Side-chain replacements in a minibinder against a DUF218 domain-containing protein

The site on this DUF218 domain-containing protein from Betaproteobacteria posed a mixed chemical problem. A binder had to cover helices rich in nonpolar side chains while also meeting charged and polar loops, whose groups are costly to bury without partners. All structures and binding effects described here were computed, and none was measured.

Target sequence: MVLAWWLRRRLPRLAGAGFAAGALTIWLAATPAVASLWIGSIEGLVPALPPGADVSAAQGIVVLSGGRSFNAPEYGAAQPDRTTSARMRYAARLARSSGLPVIPTGGGRARYGAPVGELMAQSFKQDYGIEVAAVEGAAVDTRENALRTRSLKPEWRTVVIVTSAFHMPRSVRAFEAAGFTVIAAPTDYRAEPIDSLYSWIPNQRALLTTQLAFQESLARVLALI

Starting binder, a three-helix protein of 83 residues: SIREEFRKLAKKLQKLLDRLAESPSDDPDTAPGKAQNLFFFGSVGIMIAAAMAKAAGEMTPKTIRALIRAMDSLVDRTFKILD

Predicted starting complex, target first:
Amino acid sequence: MVLAWWLRRRLPRLAGAGFAAGALTIWLAATPAVASLWIGSIEGLVPALPPGADVSAAQGIVVLSGGRSFNAPEYGAAQPDRTTSARMRYAARLARSSGLPVIPTGGGRARYGAPVGELMAQSFKQDYGIEVAAVEGAAVDTRENALRTRSLKPEWRTVVIVTSAFHMPRSVRAFEAAGFTVIAAPTDYRAEPIDSLYSWIPNQRALLTTQLAFQESLARVLALI
Amino acid sequence: SIREEFRKLAKKLQKLLDRLAESPSDDPDTAPGKAQNLFFFGSVGIMIAAAMAKAAGEMTPKTIRALIRAMDSLVDRTFKILD
């Protein structure tokens, strides 16, 4: 819309079309039904791990970090953010049911303090009573998550990968490229049922969901080039 | 040269997208949330500009380079917010 406003001063006919295109794009992007169909198509690429599924072929569970909380005064230290916490909750459930060891993976900038993987390890112990097997705390992207986990556990051949469902296809590819056999365990599903008139009323959550779908779709297209 | 510029941009884009997926945010007041917003709205603007140029028959090599440079600048600014 800002670009369309600027063009309206220079090229009125093109500016009008640009403004209309921008407004329609924003409206659709913020529509929950649109967001859920788009993110759902990505989340459907790798099926959920059924409850009670046998993961005994794996040597461990690798949990990919999302982010960290920058403001956690009730803890007195940075914490895993909402996305990371959702991944950890499911990973903790899998760890308890399977007996498999857990490795959190995720780094970060030194100026932000401890690596996210270390924050996850502390939270696994404090909140879930799980002593992690190792911490991968240096990775800055998905490829490094896989390669550095390989280095930490060269004896592990099959791993359970826990991450958000929208990110799972790229995560599986990265870990397979690093030489792992992957049992995918997606969680943190963002698609919602399209079951009321509210599914067609724009909101901010839908806009954020569309942003994630856009980013993952673009990443997939770029991988094919 | 356009092909080479696009290939370099694609590699930078892939790194940025990996970084954004590391820190998805529901909070637009945080650095990750601001970066997600800038990248999304910037990308939409660039794609609309490209579509308008194509519809007007003005998708020349000069225009294509300008679009590549605009996306490259968007990527750099998005990284700056995350850093």

Each design was made by replacing binder residues in the running best, initially the starting binder.

The first design carried Glu22Gln/Phe40Met. Glu22 in helix 1 had grazed target Ser65, Gly66, Gly67 and Val140, while Phe40 in helix 2 had rested against target Leu207, Thr210, Gln211 and Phe214. The pair was predicted to destabilize the complex. No reliable binding geometry emerged, so loss of aromatic packing was only a possible explanation.

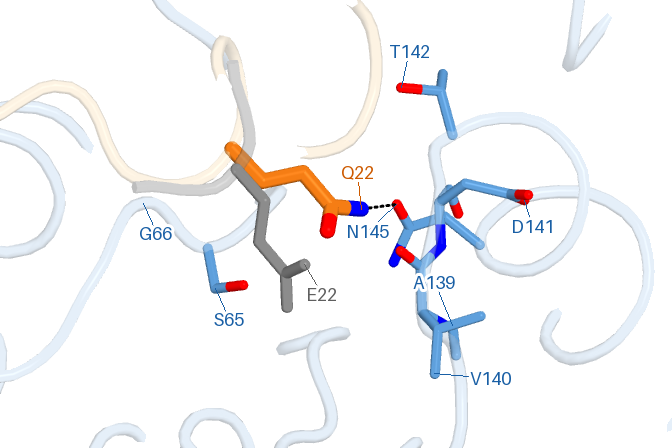
Glu22Gln near target Ser65, Val140 and Asp141, with the old side chain in gray, the new one in orange and target residues in blue. The close-ups each come from a single predicted structure, whose polar contacts are dashed; the text goes by what most predictions agree on, which may be fewer bonds.

Gly45Glu/Ile48Val altered helix 2, where Gly45 had lacked a steady partner and Ile48 had touched target Ala21. This design was predicted to stabilize the complex and became the running best. Glu45 hydrogen-bonded to the backbone of target Val2, and Val48 met target Gly18 and Ala21. Binder Val44 and Ala49 gained packing with target Ile26 and Leu3, respectively, suggesting that the helix had settled more closely.

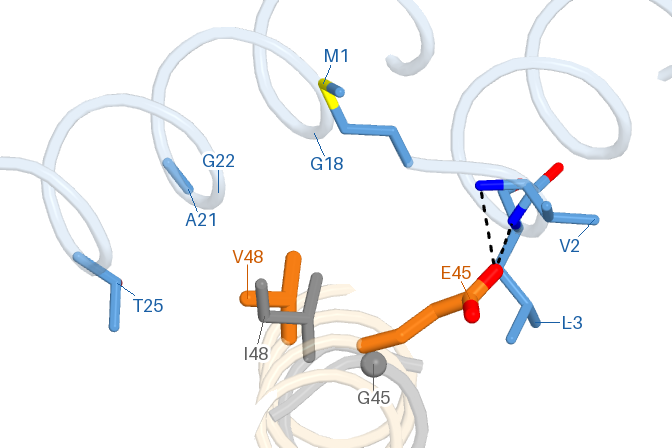
Ile48Val and Gly45Glu with target Met1, Val2, Leu3, Gly18 and Ala21.

Before Ser23Lys/Met52Ala/Asp83Gly, Ser23 in helix 1 had brushed target Gly66, Met52 in helix 2 had covered target Leu14 and Gly18, and terminal Asp83 had made a backbone hydrogen bond to target Arg111. The combination was predicted to destabilize the complex greatly. Lys23 reached target Tyr112 and Gly83 kept the backbone bond, but Ala52 only skimmed target Leu14. Lost nonpolar coverage plausibly contributed.

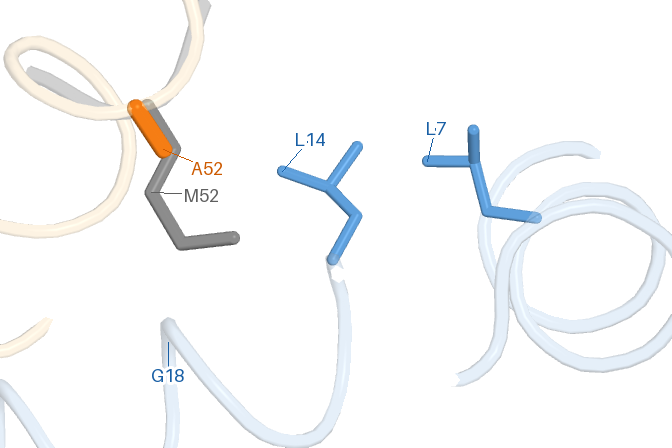
Met52Ala beside target Leu7, Leu14 and Gly18.

Leu13Ile/Glu22Gln/Pro28Gln changed helix 1 and the following loop. Leu13 had contacted target Leu218 and Leu222, and Pro28 had scarcely reached target Gln204. Glu22 had lain against target Val140 and Asp141, hydrogen-bonding to the Thr142 backbone. Predicted to stabilize the complex, all three replacements were carried forward. Ile13 kept the same partners, and Gln28 leaned on target Leu208. Gln22 retained its packing and hydrogen-bonded to target Asn145 and the Asp141 backbone. A neutral amide probably suited that acidic neighbor, and its acceptance here cast suspicion on Phe40Met in the first design.

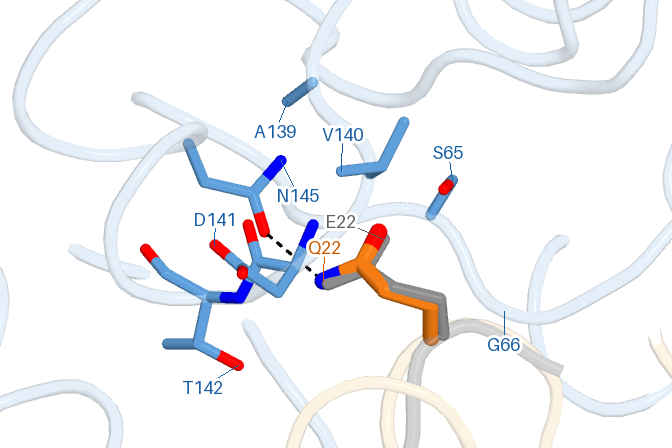
Glu22Gln among target Val140, Asp141, Thr142 and Asn145.

Next came Asp26Trp/Gln36Leu/Phe41Asn. Loop residue Asp26 had formed a salt bridge with target Arg190. In helix 2, Gln36 had hydrogen-bonded to target Gln211, and Phe41 had covered target Ile26. The replacements were predicted to destabilize the complex severely, and the binder could not be placed with confidence. Each removed the chemistry behind an existing contact, so any could have contributed.

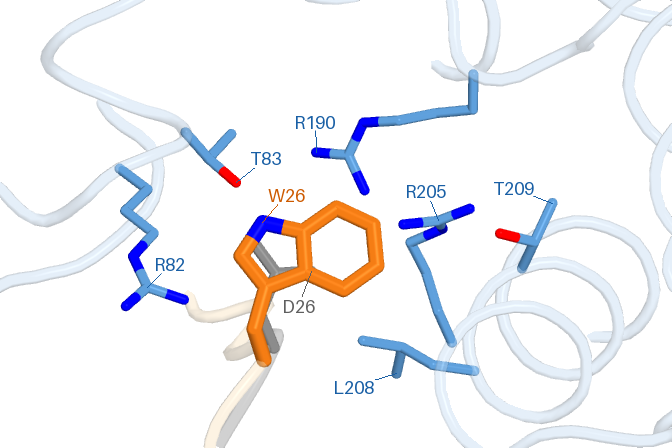
Asp26Trp near target Thr83, Arg190 and Leu208.

Gln28Ser/Asn37Thr/Met52Val involved the loop contact with target Leu208, the hydrogen bond from Asn37 in helix 2 to target Gln211, and the packing of Met52 across target Leu14, Ala17 and Gly18. It was predicted to destabilize the complex. Ser28 found a hydrogen bond to target Gln204, but Thr37 hardly reached Gln211 and Val52 kept only Leu14. The shorter, branched side chains apparently lacked the necessary reach.

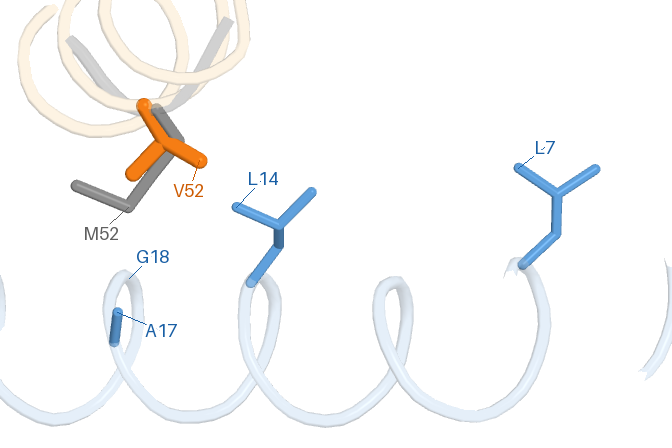
Met52Val with target Leu7, Leu14, Ala17 and Gly18.

In the running best used for Gln14Lys/Gln22Ser/Gln28Asp, Gln14 in helix 1 had grazed target Leu222 and Ala223, Gln22 had bonded to target Asp141 and Asn145, and Gln28 had touched target Leu208. Together the replacements were predicted to destabilize the complex. Lys14 settled on Leu222, Ser22 traded the glutamine's hydrogen bonds for bonding to the target Thr142 backbone, and Asp28 had no lasting partner. These losses may have outweighed nearby gains, including a backbone bond between binder Pro24 and target Gly67.

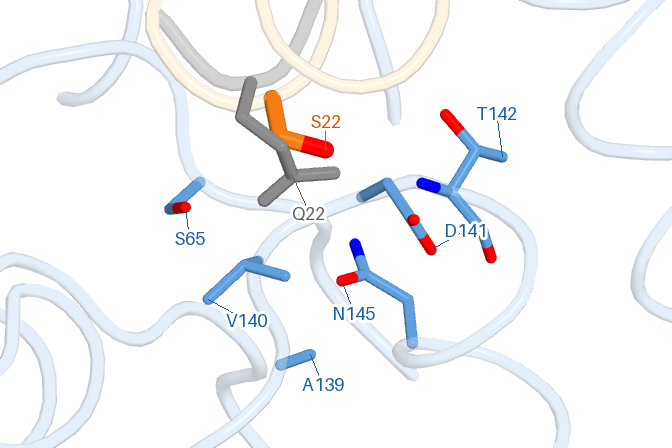
Gln22Ser beside target Asp141, Thr142 and Asn145.

Leu20Ser/Asp26Glu/Asp83Glu replaced a helix 1 leucine lying against target Gln215 and the aspartates that engaged target Arg190 and Arg111. This set was predicted to destabilize the complex greatly. Glu26 preserved the salt bridge and Glu83 the backbone bond, whereas Ser20 nearly lost Gln215, and binder Gln36 stopped packing against target Gln211. Reduced packing was a likely cost, although the longer acids could also have fitted less well.

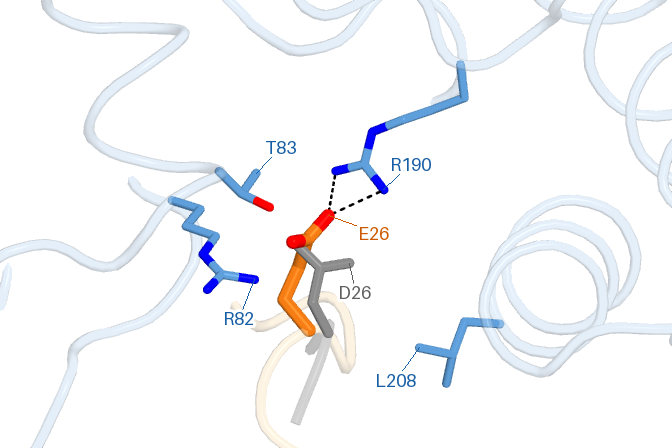
Asp26Glu with target Arg82, Thr83, Arg190 and Leu208.

Ser25Glu/Pro32Tyr/Glu45Leu spanned the first loop and helix 2. Ser25 and Pro32 had lightly touched target Leu208 and Phe70, respectively, and Glu45 had rested on target Met1. The design was predicted to destabilize the complex. Glu25 bonded to target Thr83 and Arg190, and Tyr32 met target Tyr112, but Leu45 made no steady contact. Binder Asp26 lost its bridge to Arg190, so the new acid seemed merely to have taken over an existing interaction.

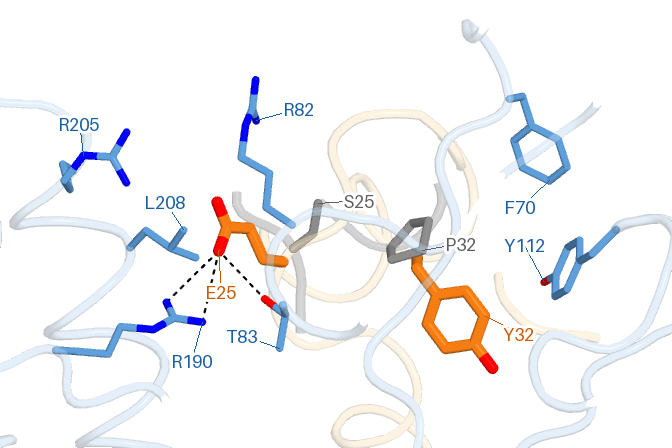
Ser25Glu and Pro32Tyr with target Phe70, Thr83, Tyr112 and Arg190.

Gln14Lys/Asp83Ala changed the glutamine bordering target Leu222 and Ala223 and the terminal residue whose backbone bonded to target Arg111. The pair was predicted to destabilize the complex strongly. Yet Lys14 hydrogen-bonded to the backbone of target Leu222 and Ile225, and Ala83 made backbone bonds to target Arg111 and Tyr112. The contacts did not explain the result.

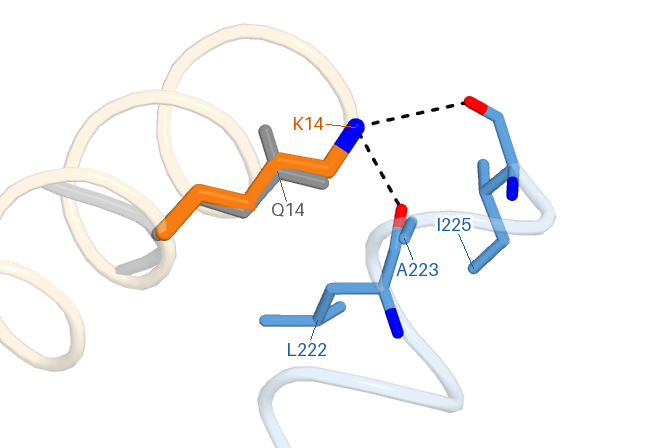
Gln14Lys beside target Leu222, Ala223 and Ile225.

Another design combined Ala10Asn/Asp18Ala/Leu67Lys. In helix 1, Ala10 had skimmed target Leu222, and Asp18 had formed a salt bridge with target Arg170 while lying close to the like-charged target Asp141. Leu67 in helix 3 had contacted target Leu3. These replacements were predicted to destabilize the complex by a large margin. Asn10 bonded to the Leu222 backbone, but Ala18 lost the bridge and Lys67 had no steady partner. Relief of repulsion apparently did not repay the lost charge pairing and nonpolar contact.

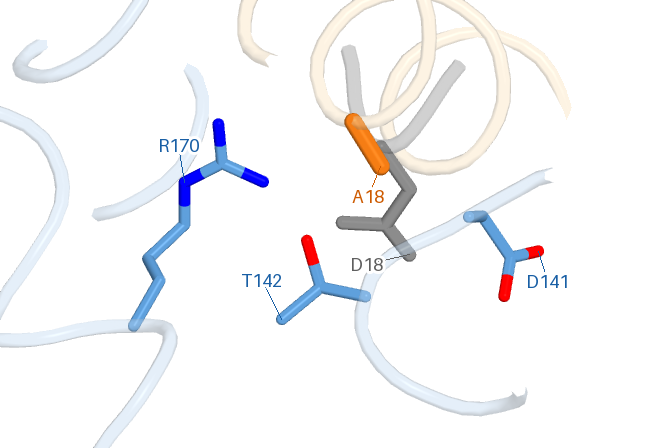
Asp18Ala with target Asp141, Thr142 and Arg170.

Gln14Lys/Gln22Ser/Glu45Phe affected the light contact with target Leu222, the hydrogen bonds to target Asp141 and Asn145, and the packing against target Met1. It was predicted to destabilize the complex greatly. Lys14 and Ser22 behaved as they had alongside Gln28Asp, Phe45 found no steady partner, and binder Gln36 lost target Gln211. Since neither leucine nor phenylalanine held a contact at position 45, the target's amino terminus probably suited an acidic hydrogen-bond acceptor better.

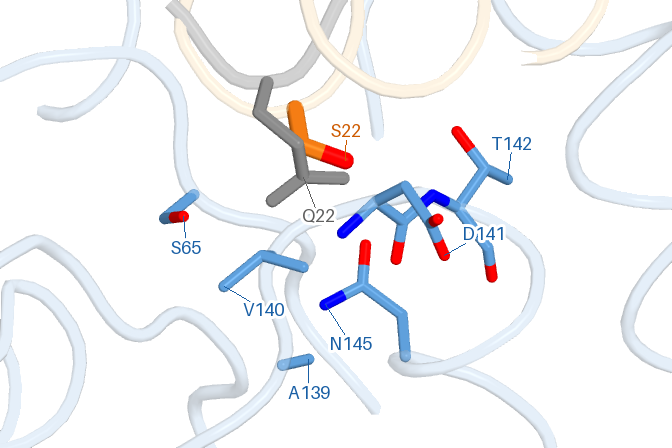
Gln22Ser near target Val140, Asp141, Thr142 and Asn145.

Before Pro24Gly/Ala31Asp/Gln36Arg, loop residue Pro24 had lain against target Gly66 and Phe166. In helix 2, Ala31 had brushed target Tyr112, and Gln36 had bonded to target Gln211. The combination was predicted to stabilize the complex and became the running best. Asp31 formed a salt bridge with target Arg111 and a hydrogen bond to Tyr112, while Arg36 kept the Gln211 bond and extended to target Leu208. Gly24 made only glancing contacts. The added interactions plausibly drove the gain, perhaps aided by a more flexible loop, but no replacement was tested alone.

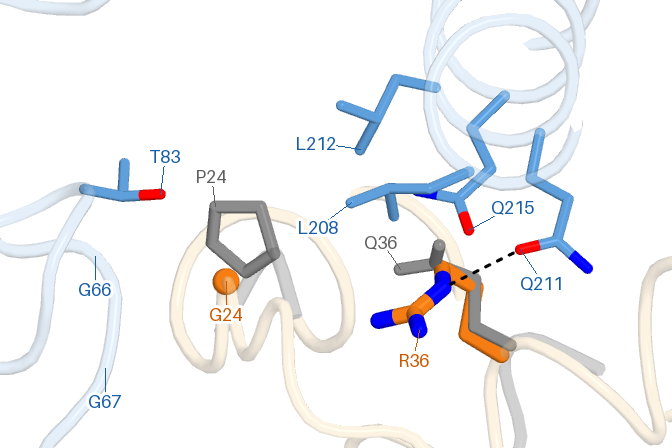
Gln36Arg and Pro24Gly with target Gly66, Gly67, Leu208 and Gln211.

Leu20His/Glu58Val replaced the leucine against target Gln215 and a second-loop glutamate against target Leu11. The pair was predicted to destabilize the complex. His20 hydrogen-bonded to Gln215, but Val58 had no steady partner, and binder Ile46 and Ala49 both lost target Leu3. The new bond seemingly failed to offset the reduced packing.

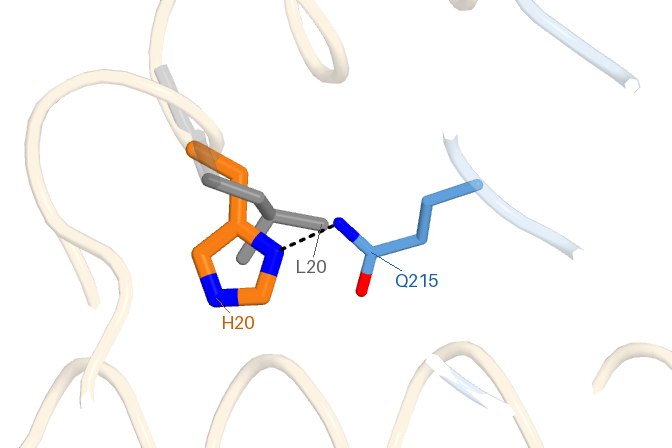
Leu20His beside target Gln215.

In Phe41Tyr/Leu82Tyr, the original phenylalanine had covered target Ile26, and the helix 3 leucine had made a backbone bond to target Arg109. The tyrosines were predicted to destabilize the complex. Tyr41 retained Ile26, and Tyr82 made backbone bonds to target Arg109 and Arg111, so the contacts offered no clear cause.

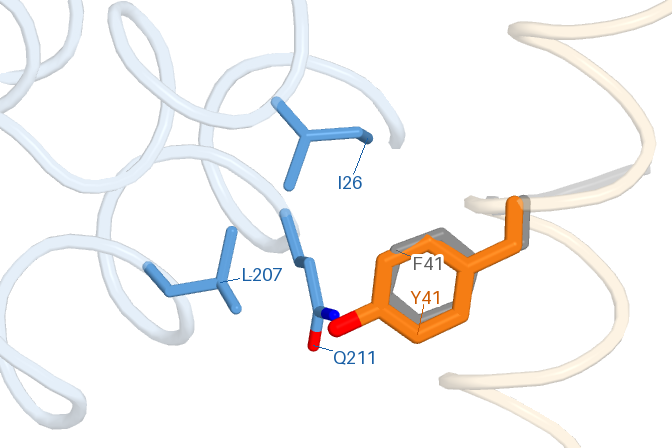
Phe41Tyr with target Ile26, Leu207 and Gln211.

The best design overall carried Leu13Ile/Glu22Gln/Pro24Gly/Pro28Gln/Ala31Asp/Gln36Arg/Gly45Glu/Ile48Val. Together these were predicted to stabilize the complex greatly relative to the start, and the interface was modelled with confidence.

Final binder: SIREEFRKLAKKIQKLLDRLAQSGSDDQDTDPGKARNLFFFGSVEIMVAAAMAKAAGEMTPKTIRALIRAMDSLVDRTFKILD

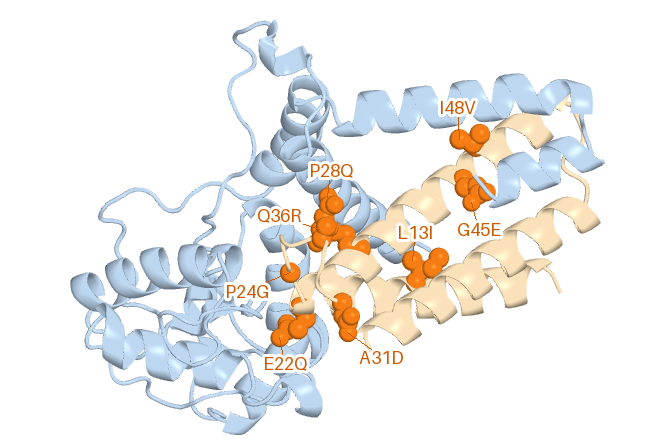
The final complex, with the target in pale blue, the binder in pale orange and side chains that differ from the start as orange spheres.

The predictions favored a nonpolar binder face against the target's helices: Ile13 and Leu17 near target Leu218, Phe39 and Phe40 at target Phe214, Phe41 at target Ile26, and compact Val48 and long Met52 around target Gly18. Around this face they favored binder acids at positions 18, 26 and 31, paired with target Arg170, Arg190 and Arg111, and Glu45 at the target's amino terminus. A neutral amide at binder position 22 suited target Asp141 and Asn145, while binder Arg36 and Asn37 hydrogen-bonded to target Gln211. Because replacements came in groups, these individual preferences remained inferences. The predictions disfavored designs that shortened binder Met52 or Gln22, made Leu20 polar or Glu45 nonpolar, or replaced Phe40, Phe41 or the aspartates at positions 18, 26 and 83, even when new contacts appeared elsewhere.